# Fitting a minibinder to a Neisseria NUDIX hydrolase

The surface in question belongs to a NUDIX family hydrolase from an unclassified Neisseria. It spans helices, strands and loops, mixing aromatic rings and prolines with charged side chains. The binder has 78 residues.

Target sequence: MTPADLPAFLSTLHRRAPCAALNARNFSMARHCAPFKEAAVLVGIIPDAAGARLLLTRRTDSLRHHGGQIAFPGGRQDPQDGGSHTATALREAAEEIHTPPESWQTFPPLAPFYTPAGYAVRPVPALHTGGTWRASPDEVAEIFLLPLATALNPANYRFRPLPQDPAVSVPALPYLHYDIWGLTAAVLYHIAQAAEAV

Starting binder: SAREAVERAAREAAEAARRENTFELIYAHADGNDEDGSYSQTLLFLLSDGSVLFIYAYLDPDDDDDEVEVQVAREDFR

The two are predicted to dock like this:
């Protein structure tokens, strides 16, 4: 996948059905955790000459969390978003990493991924077009850039039992000192599978 | 309309895929912009045999193909 291929790839990514493993994960969540609240995340890709990077965050620790979770910028849909998951993703990114919406070329939202917390989360693919970013310390402890080539290589993924349904096996992506799992790893793995399909 | 076509295709796909099961709608979401003619609908059903049925139907006016596209997946759980 070259930077020149990204706009075409992202413009049709929403048409790619999840693989069987990801369907199994999502159906397990749906069966046990409905009804769902709407949410979106921004799958932000930073093009550069050395290769593209995915923008990820480590969430600020809180007394109610069990550690710095790795996530895309994003959050729960708000009435001001008018039902648009793209609007949700851009608004949350502006709040969390201080990117104005015009910093991103967005692409159609993907089909939802479900969480045990009762969210139907739509990933919104985006290309960074310029400007800077910085962490909002109330929400984000760290911003880091994951090489797209690392995320697109299925050999980098490890499959682990889903805790609430151990017969279902789900992807995780170890990277340096980070352990990317849950929703974030599921979305990354979907993109990797879509990129291998022709 | 794009909305009507997508909703009809999704309903038809759900009826065909449920076979002999009764089904309960457990998630529904629609997304679209009437001004550009795009529309999508996502449905999840819990079937009477315990399986989950996923339907995603969409129409994208920028596509060379102006037909409604429908994705169907069904997973059986014990």
């Amino acid at each position: 996948m070259t930077p020149a291929d990204l706009p075409a790839f992202l413009s049709t990514l929403h048409r790619r059905a999840p693989c069987a493993a990801l369907n199994a994960r999502n159906f397990s969540m749906a069966r046990h955790c409905a009804p769902f609240k709407e949410a979106a995340v921004l799958v932000g890709i930073i093009p550069d000459a050395a290769g593209a990077r995915l923008l990820l965050t480590r969430r600020t620790d809180s007394l109610r969390h069990h550690g710095g979770q790795i996530a895309f910028p994003g959050g729960r849909q708000d009435p001001q978003d008018g039902g648009s998951h793209t609007a949700t993703a851009l608004r949350e990114a502006a709040e969390e990493i201080h990117t104005p919406p015009e910093s991103w070329q967005t692409f159609p939202p993907l089909a939802p991924f479900y969480t045990p917390a009762g969210y139907a989360v739509r990933p919104v693919p985006a290309l960074h077009t310029g400007g800077t970013w910085r962490a909002s310390p109330d929400e984000v402890a760290e911003i880091f850039l994951l090489p797209l080539a690392t995320a697109l290589n299925p050999a980098n993924y490890r499959f682990r039992p889903l805790p609430q349904d151990p017969a279902v096996s789900v992807p995780a992506l170890p990277y340096l000192h980070y352990d990317i799992w849950g929703l974030t790893a599921a979305v990354l793995y979907h993109i990797a599978q879509a990129a291998e399909a022709v | 309309s794009a909305r009507e076509a997508v909703e009809r295709a999704a309903r038809e796909a759900a009826e065909a895929a449920r076979r002999e099961n009764t089904f309960e709608l457990i998630y529904a979401h629609a997304d679209g912009n009437d001004e550009d003619g795009s529309y999508s609908q996502t449905l999840l059903f819990l079937l009477s045999d315990g399986s989950v049925l996923f339907i995603y139907a969409y129409l994208d006016p920028d596509d060379d193909d102006d037909e409604v596209e429908v994705q169907v997946a069904r997973e059986d759980f014990r």

All structures and changes in binding here are computed, not measured. Each step modifies the best binder so far, called the working design.

## Step 1: Phenylalanine 54 to glutamine

Relative to the starting design, changing phenylalanine 54 to glutamine makes the predicted interaction far stronger. The starting binder has no reliable placement on the target. The variant docks with Gln54, on its third strand, grazing target Asn23, Asn26, Phe27 and Tyr114. An amide may suit this partly polar patch better than a ring, although such light contacts hardly explain so large a gain. Gln54 is kept.

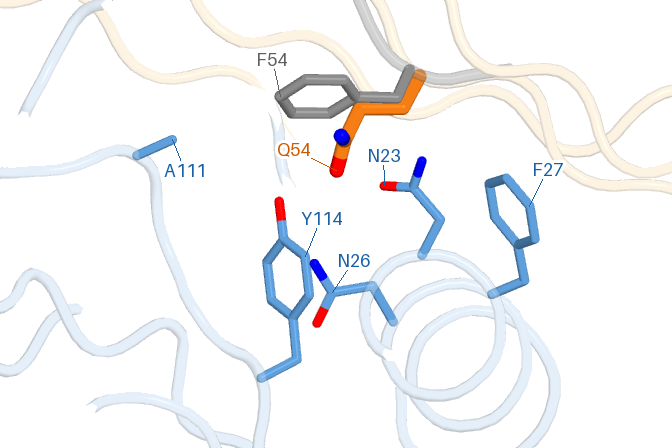
Phenylalanine 54 (gray) to glutamine (orange), with target Asn23, Asn26, Phe27 and Tyr114 in blue. In every panel, a dashed line is a polar contact in that particular model; only those that persist from model to model count as bonds in the text.

## Step 2: Leucine 44 to glutamine, aspartate 63 to glutamate, glutamine 71 to glutamate

Given these replacements, the variant is expected to bind far less well than the working design, and it is discarded. Beforehand, binder Leu44 rests on target Tyr114, binder Asp63 forms a salt bridge with target Arg15, and binder Gln71 hydrogen-bonds to that arginine's backbone. Afterwards, no dependable complex emerges. Making a hydrophobic contact polar could be costly, but the individual effects cannot be separated.

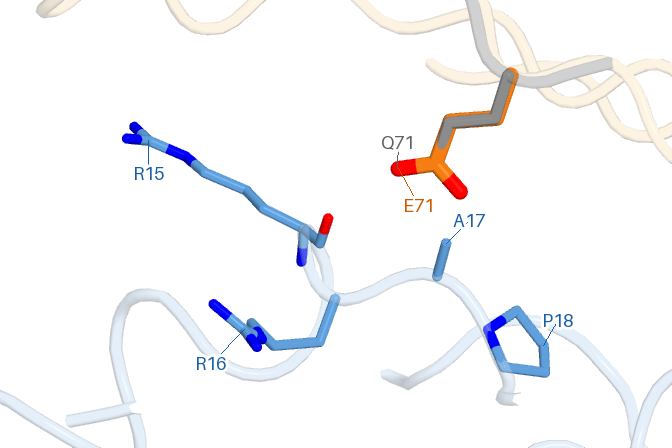
Glutamine 71 to glutamate, overlaid on the earlier pose near target Arg15 and Ala17.

## Step 3: Leucine 44 to methionine

With leucine 44 changed to methionine, modelled target engagement is comparable to the working design's. Both side chains reach from the second strand to target Tyr114, and methionine also meets target Ala30. Either hydrophobic residue apparently serves, so Leu44 stays.

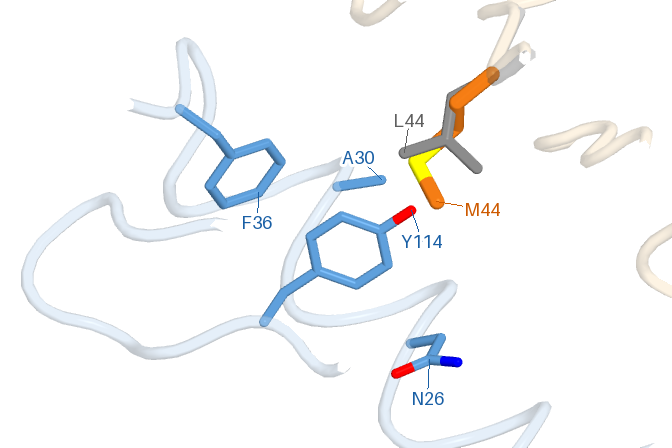
Leucine 44 to methionine beside target Ala30 and Tyr114.

## Step 4: Arginine 74 to asparagine

When arginine 74 is changed to asparagine, predicted binding weakens. Either residue, on the fourth strand, only skims target Phe27. The cost may be indirect, since neighbouring binder Ala73 loses its contact with that ring, though other contacts form elsewhere. Arg74 stays.

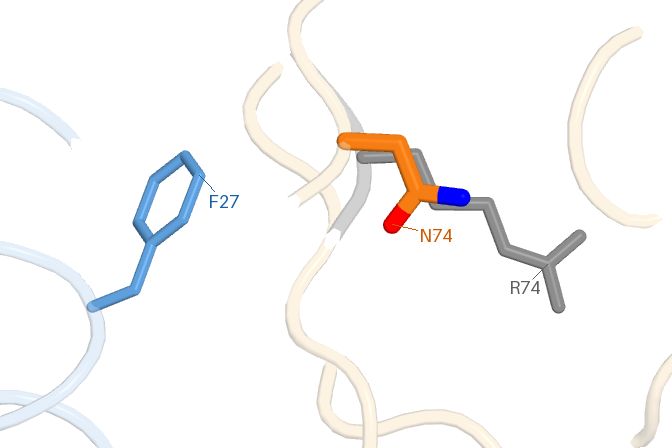
Arginine 74 to asparagine near target Phe27.

## Step 5: Serine 38 to valine

The serine 38 to valine replacement enhances predicted affinity and is carried forward. Serine in this binder loop has no lasting partner, whereas valine lies against target His14 and Pro108, plausibly because its methyl groups suit those rings. Binder Asp31 also gains a salt bridge to target Arg122.

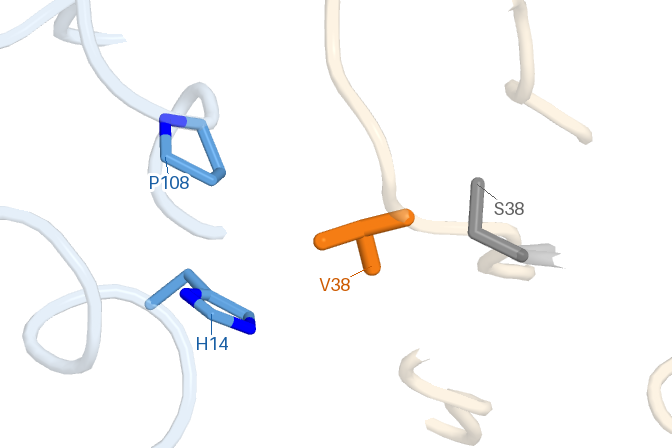
Serine 38 to valine with target His14 and Pro108.

## Step 6: Aspartate 36 to glutamate, arginine 74 to glutamate

Compared with the working design, this pair is predicted to reduce affinity and is dropped. In the binder loop, Glu36 keeps aspartate's hydrogen bond to target Thr86 and reaches target Ser84, but leaves target Pro109. Binder position 74 remains peripheral, while binder Gln54 loses hydrogen bonds to target Asn23 and Asn26. Losing Arg74 may contribute, as step 4 suggests.

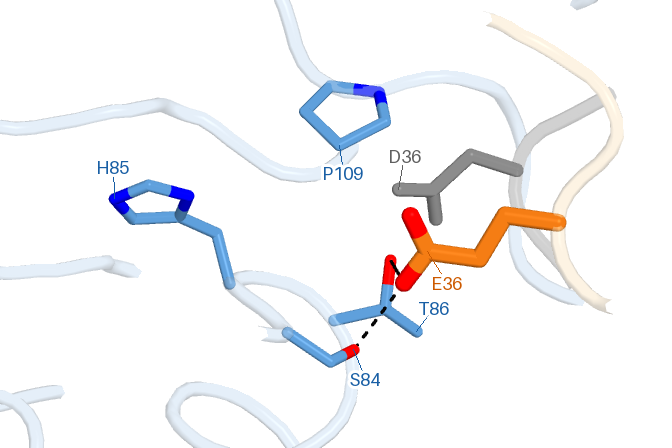
Aspartate 36 to glutamate near target Ser84, Thr86 and Pro109.

## Step 7: Phenylalanine 23 to tyrosine, histidine 29 to aspartate, glutamate 75 to isoleucine

Together, these replacements make the computed interaction stronger than the working design's, and all are kept. On the binder's first strand, His29 hydrogen-bonds to target Glu38. Asp29 instead forms a salt bridge with target Arg122, which may offset sitting near the negative charge of that glutamate.

On the fourth strand, Ile75 keeps the contact with target Phe27 but gives up a salt bridge to target Arg31. Binder position 23 makes no stable contact either way. No single replacement can claim the gain.

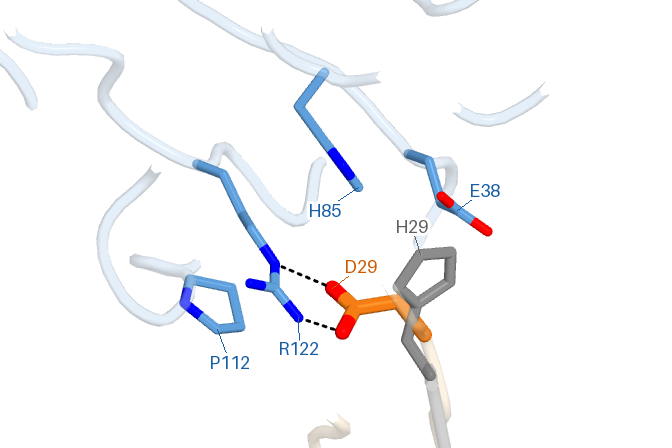
Histidine 29 to aspartate among target Glu38, His85 and Arg122.

## Step 8: Glutamine 54 to phenylalanine

With glutamine 54 changed back to phenylalanine, binding is expected to fall far short of the working design's. The ring touches target Ala17 and Phe27 but cannot reproduce glutamine's hydrogen bond to target Tyr114. Binder Thr42 also loses its bond to target Arg122. This agrees with step 1 and suggests that extra ring packing cannot compensate for the amide. Gln54 stays.

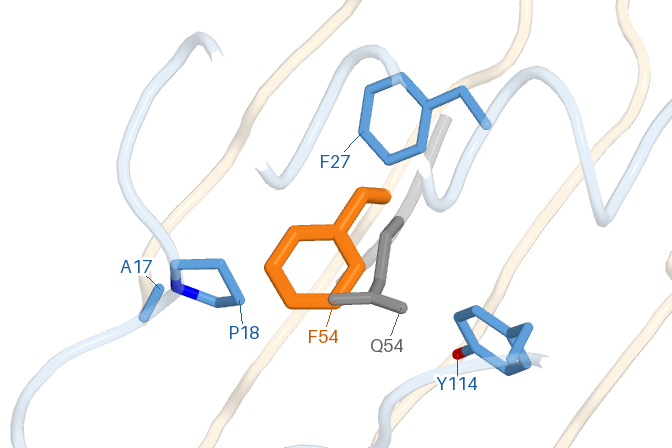
Glutamine 54 to phenylalanine with target Ala17, Phe27 and Tyr114.

## Step 9: Tyrosine 27 to serine

Changing tyrosine 27 to serine has little effect on predicted engagement. The first-strand tyrosine spreads across target Phe36, Glu38, Tyr114 and Ala120, while serine hydrogen-bonds to the backbone of target Phe36. New contacts nearby, including a bond from the backbone of binder Ala30 to target Glu38, may make up for the missing ring. The working design keeps Tyr27.

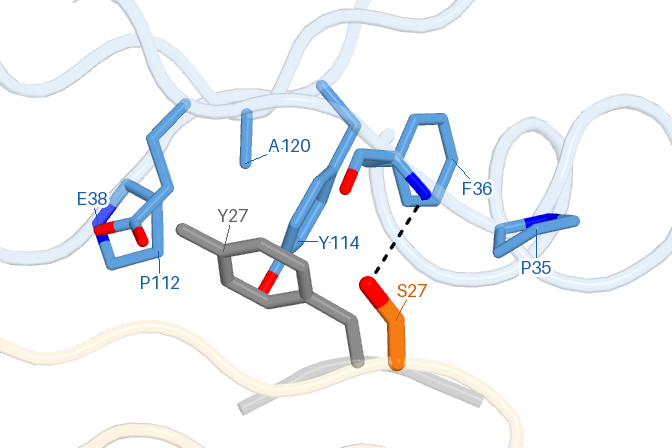
Tyrosine 27 to serine beside target Phe36, Glu38, Tyr114 and Ala120.

## Step 10: Aspartate 29 to valine, tyrosine 58 to glutamate

When these replacements enter the working design, modelled binding is greatly weakened, and the binder's position becomes uncertain. Valine cannot maintain aspartate's salt bridge to target Arg122, and glutamate removes a third-strand ring that lies against target His14 and Arg15. Either loss could be responsible, and neither replacement is kept.

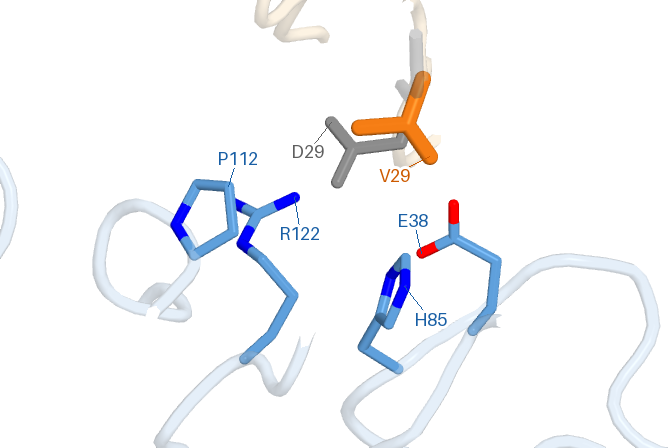
Aspartate 29 to valine near target Glu38 and Arg122.

## Step 11: Glutamine 54 to isoleucine, glutamine 71 to glutamate, arginine 78 to glutamine

This combination sharply reduces predicted affinity, leaves no convincing docking and is rejected. Isoleucine cannot hydrogen-bond to target Tyr114. Glutamate lacks the amide donor that binder Gln71 may offer the backbone of target Arg15. Binder Arg78 has no persistent contact to lose. Glu71 also appears in step 2, but again in company, so its own cost is uncertain.

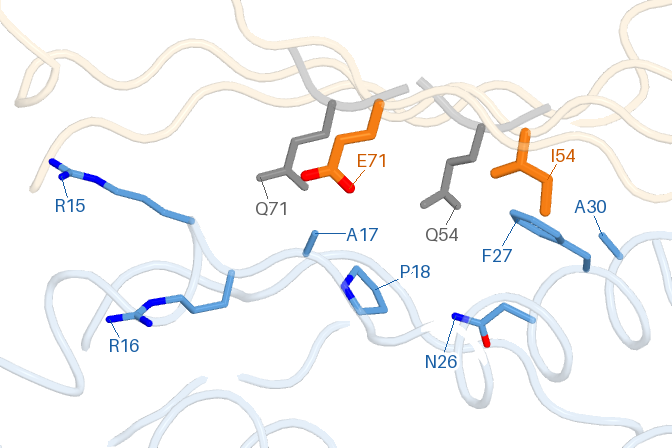
Glutamine 71 to glutamate and glutamine 54 to isoleucine, with target Arg15, Ala17 and Phe27.

## Step 12: Tyrosine 27 to histidine, aspartate 29 to phenylalanine, glutamine 41 to lysine

Against the working design, these replacements are predicted to lower affinity greatly, and none is retained. Binder His27 still meets target Phe36 and Ala120, but not Tyr114. Binder Phe29 leans on target Glu38 and His85, forfeiting the salt bridge to target Arg122. Binder Lys41 loses glutamine's faint contact with that arginine, and binder Thr42 loses its hydrogen bond there too. Disengagement from target Arg122 is therefore a plausible cause.

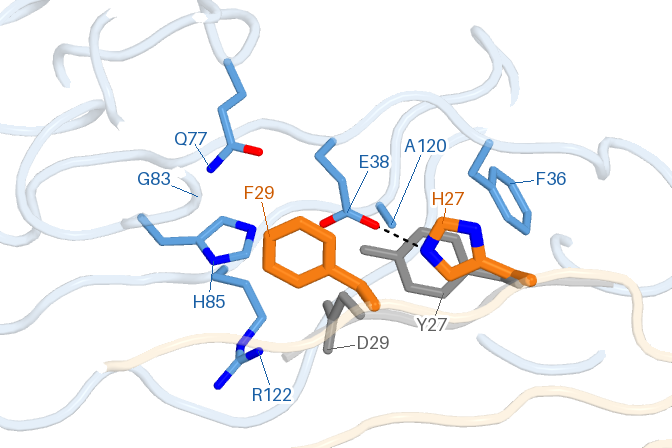
Tyrosine 27 to histidine and aspartate 29 to phenylalanine, with target Phe36, Glu38, His85 and Arg122.

## Step 13: Isoleucine 26 to valine, serine 40 to tryptophan, threonine 42 to arginine

Relative to the working design, this set makes the computed interaction far weaker, with no trustworthy placement, and is discarded. Beforehand, binder Ile26 touches target Ala30, while Ser40 and Thr42 on the second strand hydrogen-bond to target Arg122. Large side chains probably crowd this spot, and the new arginine may repel the target's.

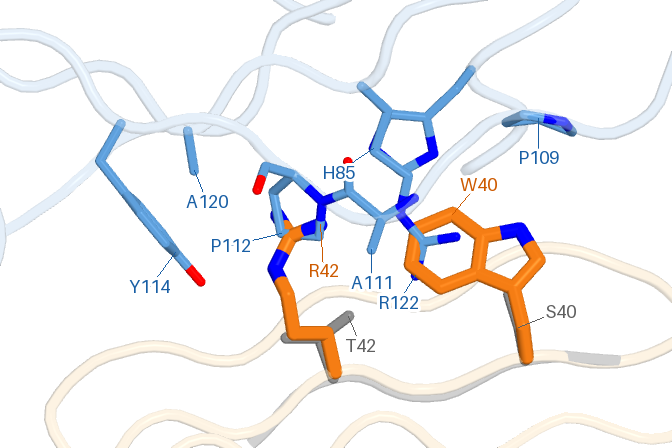
Threonine 42 to arginine and serine 40 to tryptophan, overlaid on the earlier pose near target Pro112 and Arg122.

## Step 14: Aspartate 34 to proline, valine 52 to methionine

Given this pair, the variant is expected to bind better than the working design, and both are kept. Binder loop position 34 has no regular partner before or after. On the third strand, Met52 covers target Phe27, Ala30 and Arg31, as valine does. The added contacts lie elsewhere: binder Asp31 meets target Pro109, and binder Val38 regains target His14 and Pro108, contacts that have lapsed since step 5.

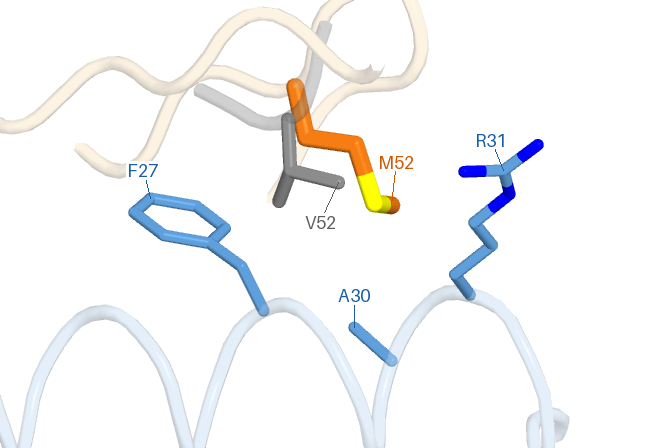
Valine 52 to methionine against target Phe27, Ala30 and Arg31.

## Step 15: Serine 40 to lysine, leucine 44 to valine, arginine 74 to glutamine

The modelled effect of these replacements is greatly reduced engagement, so the working design stands. Binder Lys40 bonds to the backbone of target Pro109 instead of target Arg122, perhaps deflected by the like charge. The shorter binder Val44 retains target Phe27 but no longer reaches target Ala30 or Tyr114. Binder position 74 still only brushes the target, though step 4 shows it can matter.

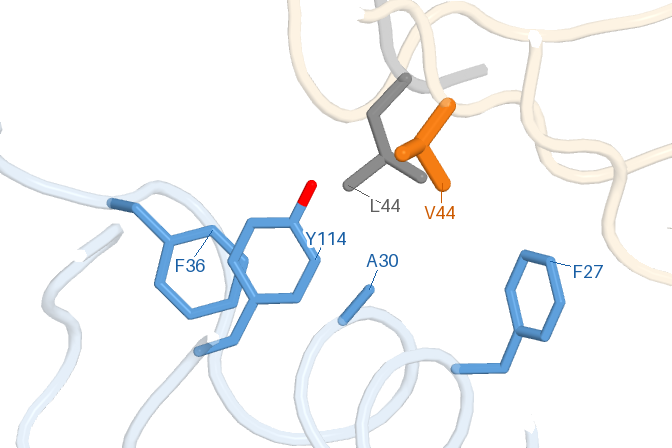
Leucine 44 to valine with target Phe27, Ala30 and Tyr114.

## Step 16: Methionine 52 to valine

When methionine 52 is changed back to valine, predicted binding weakens, so Met52 stays. Valine touches the same target residues, but the contacts that binder Asp31 and Val38 gain in step 14 disappear. Because binder Pro34 remains, this isolates a benefit from methionine, whose longer chain may subtly change how the binder sits.

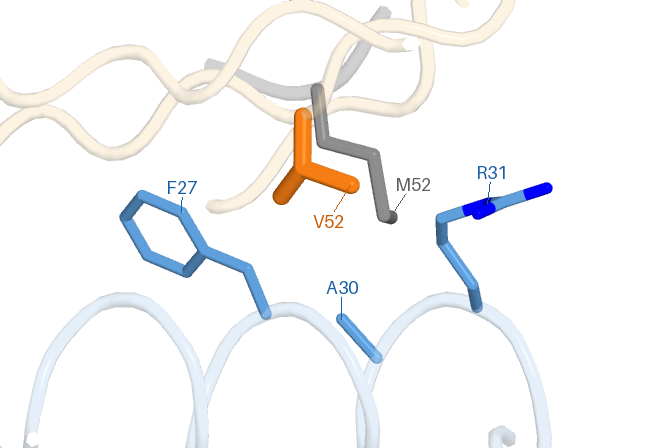
Methionine 52 to valine against target Phe27, Ala30 and Arg31.

## What this target wants from a binder

The best design comes from step 14. It carries Tyr23, Asp29, Pro34, Val38, Met52, Gln54 and Ile75, has a confidently modelled interface, and is predicted to bind far better than the start.

Final binder: SAREAVERAAREAAEAARRENTYELIYADADGNPEDGVYSQTLLFLLSDGSMLQIYAYLDPDDDDDEVEVQVARIDFR

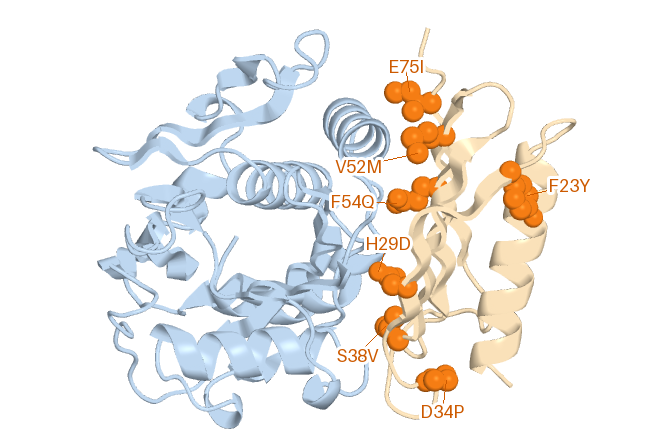
The final complex, with the target pale blue, the binder pale orange and side chains that differ from the start as orange spheres.

The predictions most clearly favor glutamine over phenylalanine at binder position 54, where it hydrogen-bonds to target Tyr114. Nearby, they favor hydrophobic side chains with reach: methionine at binder position 52 and leucine or methionine at 44, facing the patch around target Phe27 and Ala30. Valine suits binder position 38, beside target His14 and Pro108. Arginine is preferred to asparagine at binder position 74 despite scant contact, while position 27 accepts tyrosine or serine.

Less certainly, because the evidence comes from combined replacements, the predictions favor aspartate at binder position 29 and small hydroxyl side chains at 40 and 42, around target Arg122. The same caution applies to keeping binder Tyr58 and Gln71 beside target Arg15. The predictions disfavor combinations that put bulk or positive charge near target Arg122, or that make binder position 44 shorter or polar.